# Editing a minibinder against a staphylococcal YolD-like protein

The target is a YolD-like family protein from Staphylococcus.

Target sequence: MPEQFERLHQYAVDQTKIERPILSEDQIHELNQQIHIAFQEQCPIRVRYFKGGWIQTIKMMPDKINYLDQVLIGINLKQQQQIKLSLLDIVQITLCRNAS

Starting binder: SALILAIMAFIHQMIKKGRVTEKDYEELRRHYEEVRGSNPKAAQLVEDLIRELKAAKSDKERTKILLKYLSKMLDVHEEVEAANQ

A model of the two together, with the target as the first chain:
Amino acid sequence: MPEQFERLHQYAVDQTKIERPILSEDQIHELNQQIHIAFQEQCPIRVRYFKGGWIQTIKMMPDKINYLDQVLIGINLKQQQQIKLSLLDIVQITLCRNAS
Amino acid sequence: SALILAIMAFIHQMIKKGRVTEKDYEELRRHYEEVRGSNPKAAQLVEDLIRELKAAKSDKERTKILLKYLSKMLDVHEEVEAANQ
């Protein structure tokens, strides 16, 4: 009985997963523009990214891009520690100065 | 506000340097004066930041303090943005 409850909860979690979003050329262009502006202005960003079947949202201070590893490196502001995000996982970047 | 974001950018630069200099304290005091009239909460955070940085015994401790206040300043920024809705 306990194993059946765990199996049921795991099944429910799996049913809520989404497929990796496919970005349009315009969306990719906007990502590149936003990250460039964020570095130029040293502005915190809201990043939405795909992870394990879900879209996650964090706020970070961007530091640099490692192009060899294709990762965005910065500070996760709420966790107060470094974070590395694969560029392939990122679906949206918003500058915190223009929240609306 | 733009002033709060400027403070966050400055805190980030201090984190990247790995140390806090006397010129950095002078710049923090300038930021304090800039925001004290418009955002007393942000001003209090800058004052508290200066106090904690001066009490710290190592650059490693100062980095942890800077990370903490970067997060706190984001919270203030979000409160200002919500109030302007």

Every structure and binding outcome here comes from computation, not from measurement.

## A9N+L74V+D75N

Q: Binder A9 touches target Q42, L74 rests against target K59 and L77, and D75 forms a salt bridge with target K78. Would predicted binding be better or worse after A9N+L74V+D75N?

A: Much worse, so the starting design remains the incumbent, the best so far. The mutant cannot be placed reliably on the target. A smaller hydrophobic side chain and a lost charge pair may both contribute.

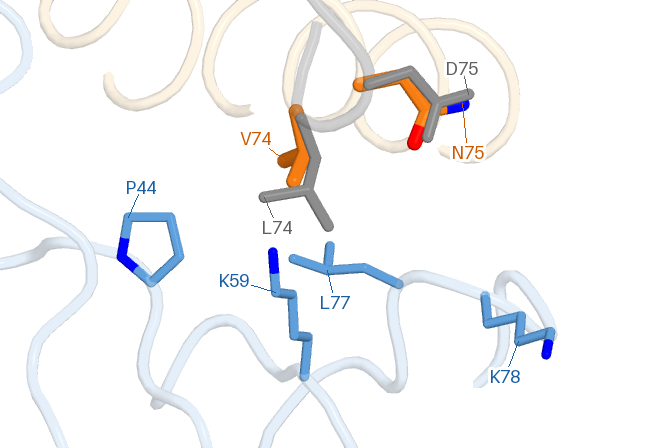
L74V+D75N near target P44, K59, L77 and K78, with old side chains gray, new ones orange and target residues blue. The close-ups each come from a single predicted structure, whose polar contacts are dashed; the text follows the consensus of the predictions, so the two can differ.

## H12F+Q13R+E34R

Q: Binder H12 contacts target M61 and D63, Q13 hydrogen-bonds to target Q42, and E34 has no lasting target contact. Could you tell me whether H12F+Q13R+E34R improves affinity?

A: Yes, predicted affinity improves, and this mutant becomes the incumbent. F12 keeps histidine's partners and adds target P62 and I75, although binder L70 loses target I75. R13 preserves the hydrogen bond, and R34 stays off the interface. The nonpolar ring plausibly suits this largely hydrophobic patch, but the edits share the credit.

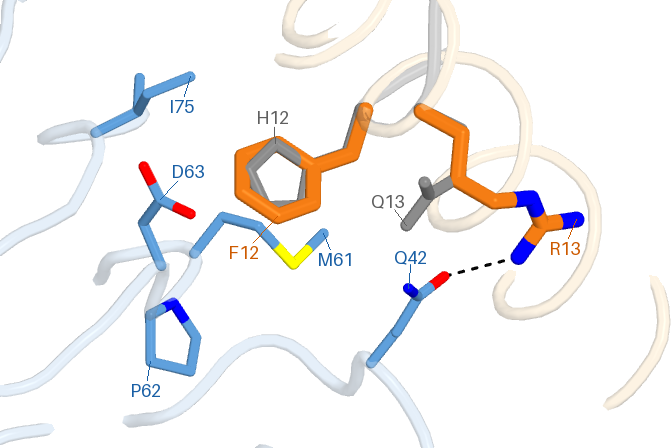
H12F+Q13R with target Q42, M61, P62, D63 and I75.

## L74F

Q: Binder L74, on helix 4, lies against target K59 and L77. Would you keep the L74F mutant or drop it?

A: Keep it as the new incumbent; modelled binding improves. F74 retains both partners and also reaches target P44, K78 and C96. Binder M8 gains target L77, and binder L70 regains target I75. The broader ring probably fills space that leucine leaves open.

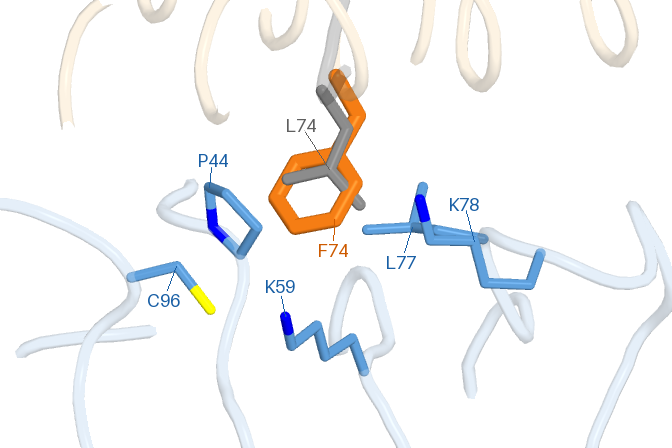
L74F among target P44, K59, L77, K78 and C96.

## A9L+L70P+F74R

Q: Binder A9 meets target Q42, L70 touches target I75 and L77, and F74 sits among target P44, K59, L77, K78 and C96. Up, down or flat: where does A9L+L70P+F74R send predicted binding?

A: Far down, with no dependable bound structure, and the incumbent stays. Proline may disrupt helix 4, while arginine brings charge to a site that seems to prefer a nonpolar ring.

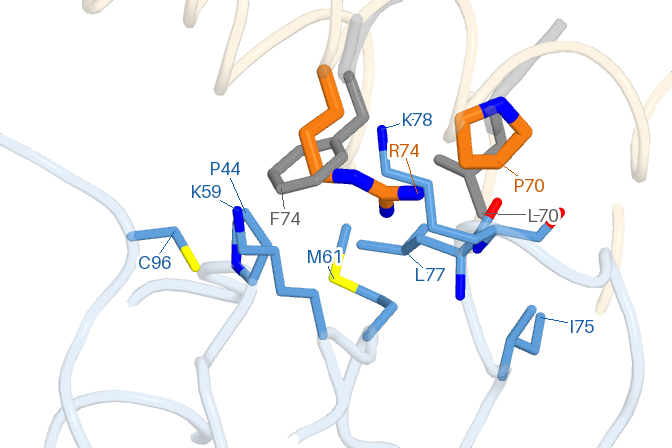
L70P+F74R overlaid on the incumbent's pose, with target P44, M61, I75, L77 and C96.

## L5S+R13Q+E81I

Q: Binder L5 contacts target P44 and R97, while R13 and E81 hydrogen-bond to target Q42 and N98, respectively. Would the binder fare better or worse after L5S+R13Q+E81I?

A: Worse, by prediction, so the edits are discarded. S5 loses steady contact, Q13 keeps its hydrogen bond, and I81 leans on target R97 and N98 without glutamate's hydrogen bonds. Binder M8 leaves target L77, and binder F74 and E78 leave target K78. Lost packing and lost polar bonds could both matter.

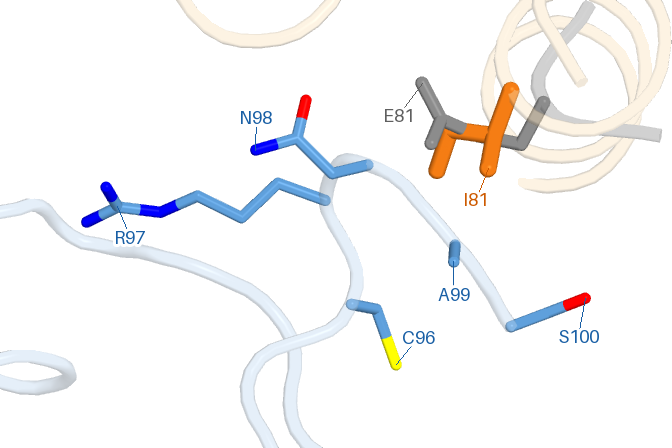
E81I beside target C96, R97, N98, A99 and S100.

## I15A+K16N+L67G

Q: Binder I15 and L67 both touch target I75, L67 also meets target Q80, and K16 forms a salt bridge with target D63. Does I15A+K16N+L67G improve affinity?

A: No, computed affinity drops sharply, and the incumbent stands. How the mutant would sit is uncertain. The edits probably strip hydrophobic cover from target I75, besides removing a charge pair, and glycine may loosen helix 4.

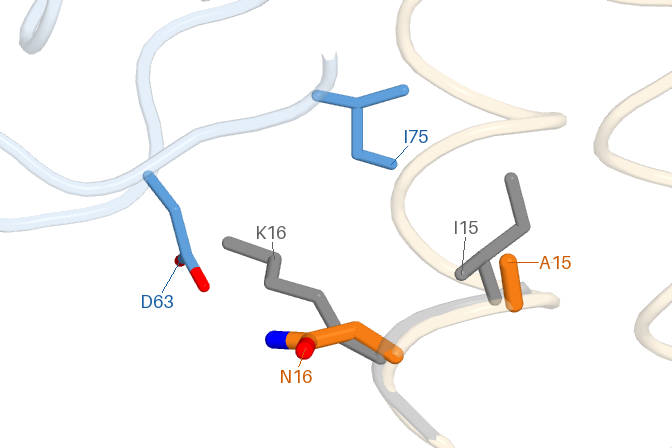
I15A+K16N overlaid on the incumbent's pose, with target D63 and I75.

## S38E

Q: Binder S38, on helix 2, makes no regular contact with the target. Would you keep S38E or drop it?

A: Either way; predicted binding hardly shifts, and the incumbent is retained. Binder F74 loses target K78, but E38 itself stays off the interface, which likely explains the tolerance.

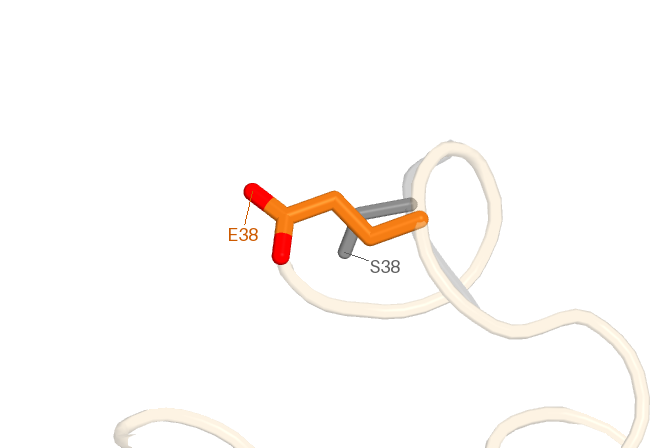
S38E, with no target residue near enough to draw.

## M8F+K16N+S71W

Q: Binder M8 touches target P44, M61 and L77, and K16 pairs with target D63. Binder S71 contacts target Q80 and hydrogen-bonds to the backbone of target L77. Is modelled binding up, down or flat with M8F+K16N+S71W?

A: Steeply down, leaving the incumbent in place. No trustworthy arrangement emerges. The bulky rings may crowd the interface, and the serine hydroxyl and lysine charge are gone too.

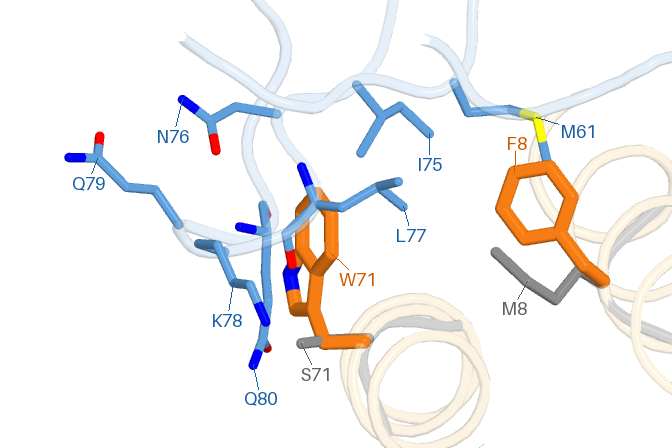
M8F+S71W overlaid on the incumbent's pose, with target M61, I75, L77 and Q80.

## F12M

Q: Binder F12, on helix 1, lies against target M61, P62, D63 and I75. Would predicted binding be better or worse after F12M?

A: Far worse, so F12 stays. M12 touches only target M61, and the binder shifts: its M8, I15 and F74 lose target M61, I75 and K78, respectively. Hydrophobicity alone seems insufficient here, and the ring's broad, rigid shape probably matters.

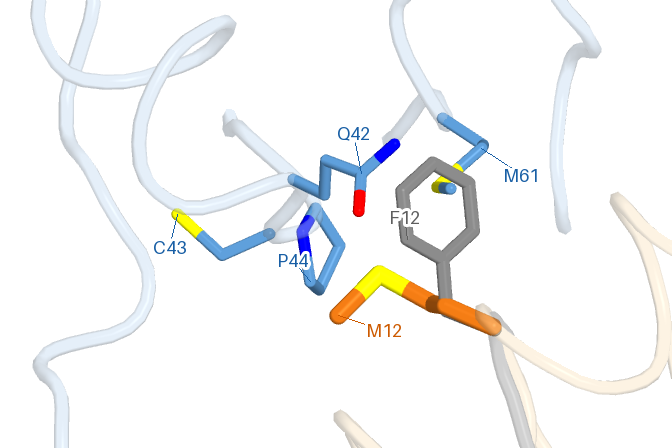
F12M with the earlier binder laid onto the mutant's pose, beside target Q42, C43, P44 and M61.

## K17R

Q: Binder K17, on helix 1, has no consistent target partner. Can you say whether K17R improves affinity?

A: No, expected affinity is about steady, and the incumbent is unchanged. R17 finds no partner either, so the target presumably sees little difference.

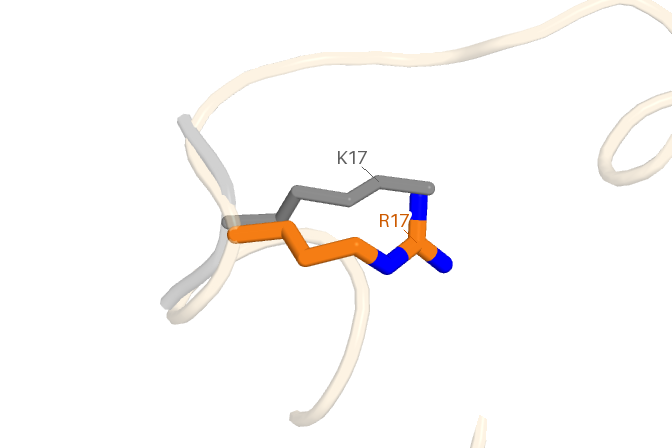
K17R, with no target residue close enough to show.

## L3P+R36K+F74E

Q: Binder L3 and R36 lack stable target contacts, while F74 touches target P44, K59, L77, K78 and C96. Would you keep L3P+R36K+F74E or drop it?

A: Drop it; predicted binding suffers badly, and the complex is poorly defined. Despite the nearby target lysines, glutamate probably cannot replace the ring's packing. Proline may also disturb the start of helix 1.

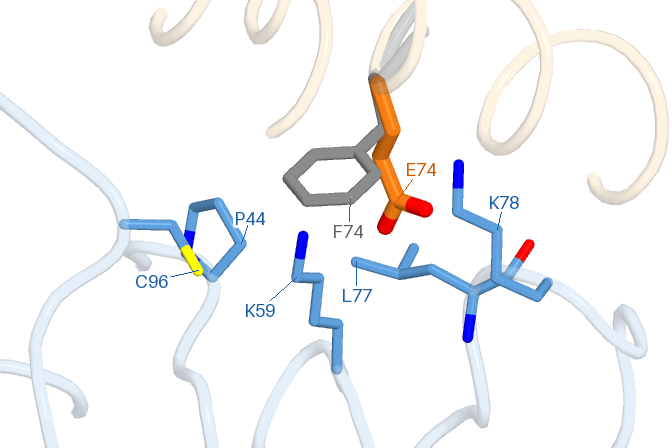
F74E overlaid on the incumbent's pose, with target P44, K59, L77, K78 and C96.

## L5A

Q: Binder L5, early in helix 1, rests on target P44 and R97. Up, down or flat: how does L5A affect computed binding?

A: Far down, so leucine stays. A5 holds no steady contact, binder M8 loses target L77, and binder F74 and D75 lose target K78, although binder H77 gains packing against target C96. Alanine is probably too short to anchor this end. The contacts leave unclear why the mutant containing L5S suffers less.

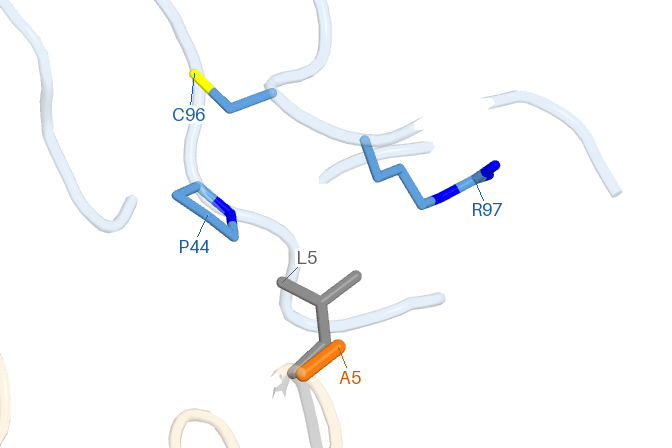
L5A beside target P44, C96 and R97.

## A9E

Q: Binder A9, on helix 1, sits against target Q42. Would the binder do better or worse after A9E?

A: Much worse, in the prediction, and alanine is kept. E9 still touches target Q42, but binder M8 loses target M61, and binder F74 and E78 lose target K78. A larger side chain may nudge the binder out of position, which would also fit the mutants containing A9N and A9L.

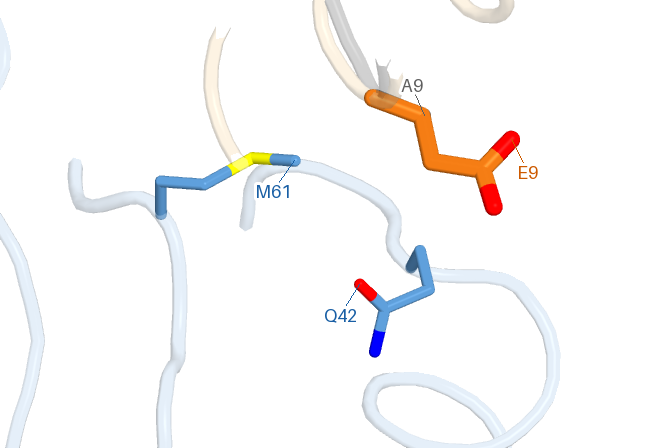
A9E with target Q42 and M61.

## R13N+L70F+E81R

Q: Binder R13 hydrogen-bonds to target Q42, L70 contacts target I75 and L77, and E81 hydrogen-bonds to target N98. Does R13N+L70F+E81R improve affinity?

A: No, predicted affinity falls a long way, and the incumbent holds. The mutant has no convincing placement. Phenylalanine might crowd leucine's space, or the other edits might break hydrogen bonds; their effects cannot be separated.

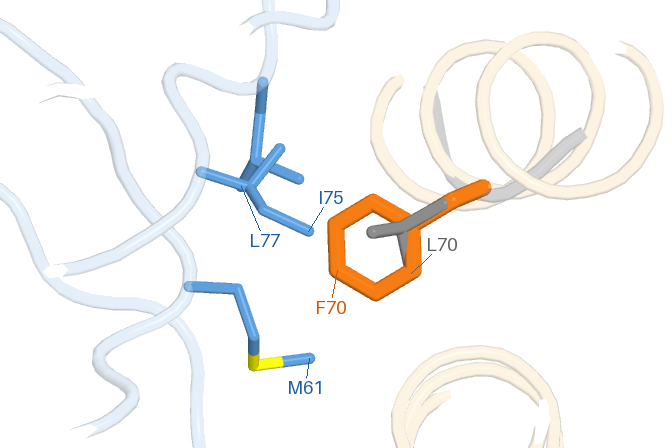
L70F overlaid on the incumbent's pose, with target M61, I75 and L77.

## L5F+F12I+E78F

Q: Binder L5 touches target P44 and R97, and F12 covers target M61, P62, D63 and I75. Binder E78 forms salt bridges with target K59 and K78. Is L5F+F12I+E78F one to keep or drop?

A: Drop it; modelled binding suffers greatly, and the new contacts cannot be trusted. Losing the ring at position 12 is a likely cause, given F12M, though the missing negative charge and extra bulk may contribute.

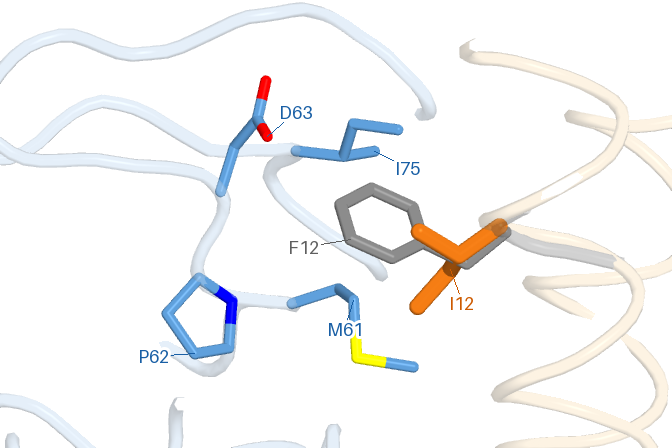
F12I overlaid on the incumbent's pose, with target M61, P62, D63 and I75.

## K68T+F74Q+N84S

Q: Binder K68 grazes target Q80, N84 brushes target N98, and F74 nestles among target P44, K59, L77, K78 and C96. Is predicted binding up, down or flat with K68T+F74Q+N84S?

A: Sharply down, so the incumbent carries on. The binding geometry is unresolved. Replacing the ring with polar glutamine is the likeliest cause, since the other positions are peripheral.

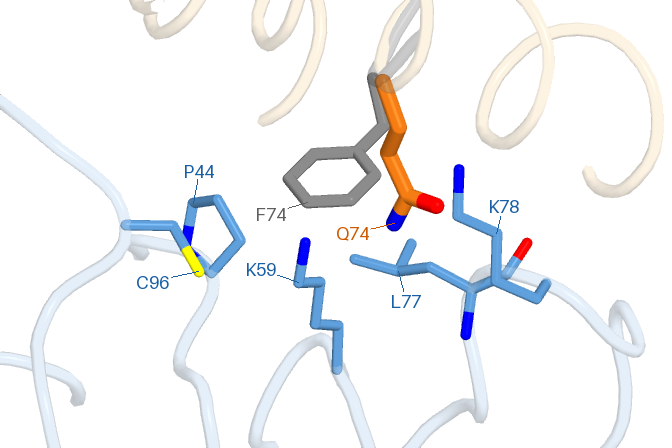
F74Q overlaid on the incumbent's pose, with target P44, K59, L77, K78 and C96.

## K23A+K68V+H77W

Q: Binder K23 has no lasting target contact, K68 grazes target Q80, and H77 hydrogen-bonds to the backbone of target C96. Would predicted binding be better or worse after K23A+K68V+H77W?

A: Better, and this mutant becomes the incumbent. W77 trades the hydrogen bond for packing against target C96 and R97, while A23 and V68 behave like their predecessors. Binder L70 gains target M61, and S71 adds a hydrogen bond to target Q80. Binder M8 loses target M61, K16 its salt bridge to target D63, and E81 a hydrogen bond to target N98. Tryptophan's broad surface may outweigh these losses, but no mutant isolates it.

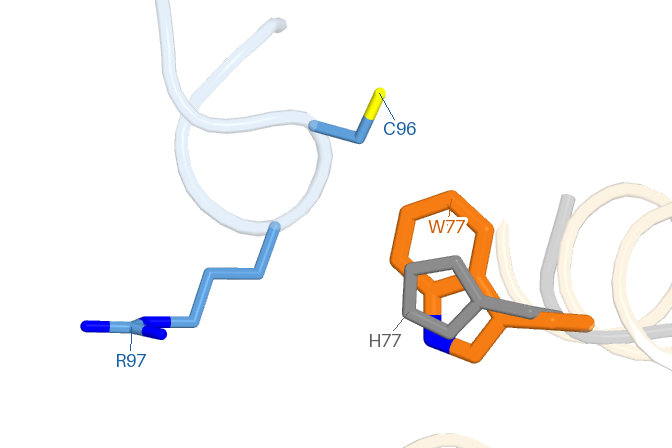
H77W beside target C96 and R97.

## What this target wants

The best design overall carries H12F+Q13R+K23A+E34R+K68V+L74F+H77W. It is predicted to bind far better than the start, with a confidently modelled interface.

Final binder: SALILAIMAFIFRMIKKGRVTEADYEELRRHYERVRGSNPKAAQLVEDLIRELKAAKSDKERTKILLVYLSKMFDVWEEVEAANQ

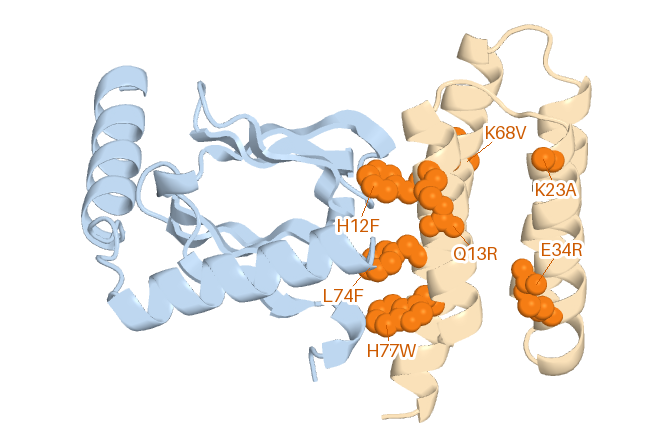
The whole final complex, with the target pale blue, the binder pale orange and side chains that differ from the start as orange spheres.

The predictions favor an interface built from binder helices 1 and 4 around aromatic anchors: F12 against target M61, P62, D63 and I75, and F74 among target P44, K59, L77, K78 and C96. Single edits support both, as they do leucine at binder position 5, against target P44, and a small alanine at 9. Binder W77, against target C96 and R97, is supported only in combination.

Around these, the favored design keeps hydrophobic M8, I15, L67 and L70 over the target patch of M61, I75 and L77. Binder R13 hydrogen-bonds to target Q42, and S71 to target Q80 and the target L77 backbone. Acidic binder D75 and E78 complement the positive patch of target K59 and K78.

The predictions argue against shortening binder L5, putting glutamate at 9 or removing the ring at 12. Combined edits also suggest, less firmly, avoiding small, polar or charged residues at 74, proline or glycine within helix 4, and bulky rings at 8, 70 and 71. Single edits off the interface, at 17 and 38, leave predicted binding about the same.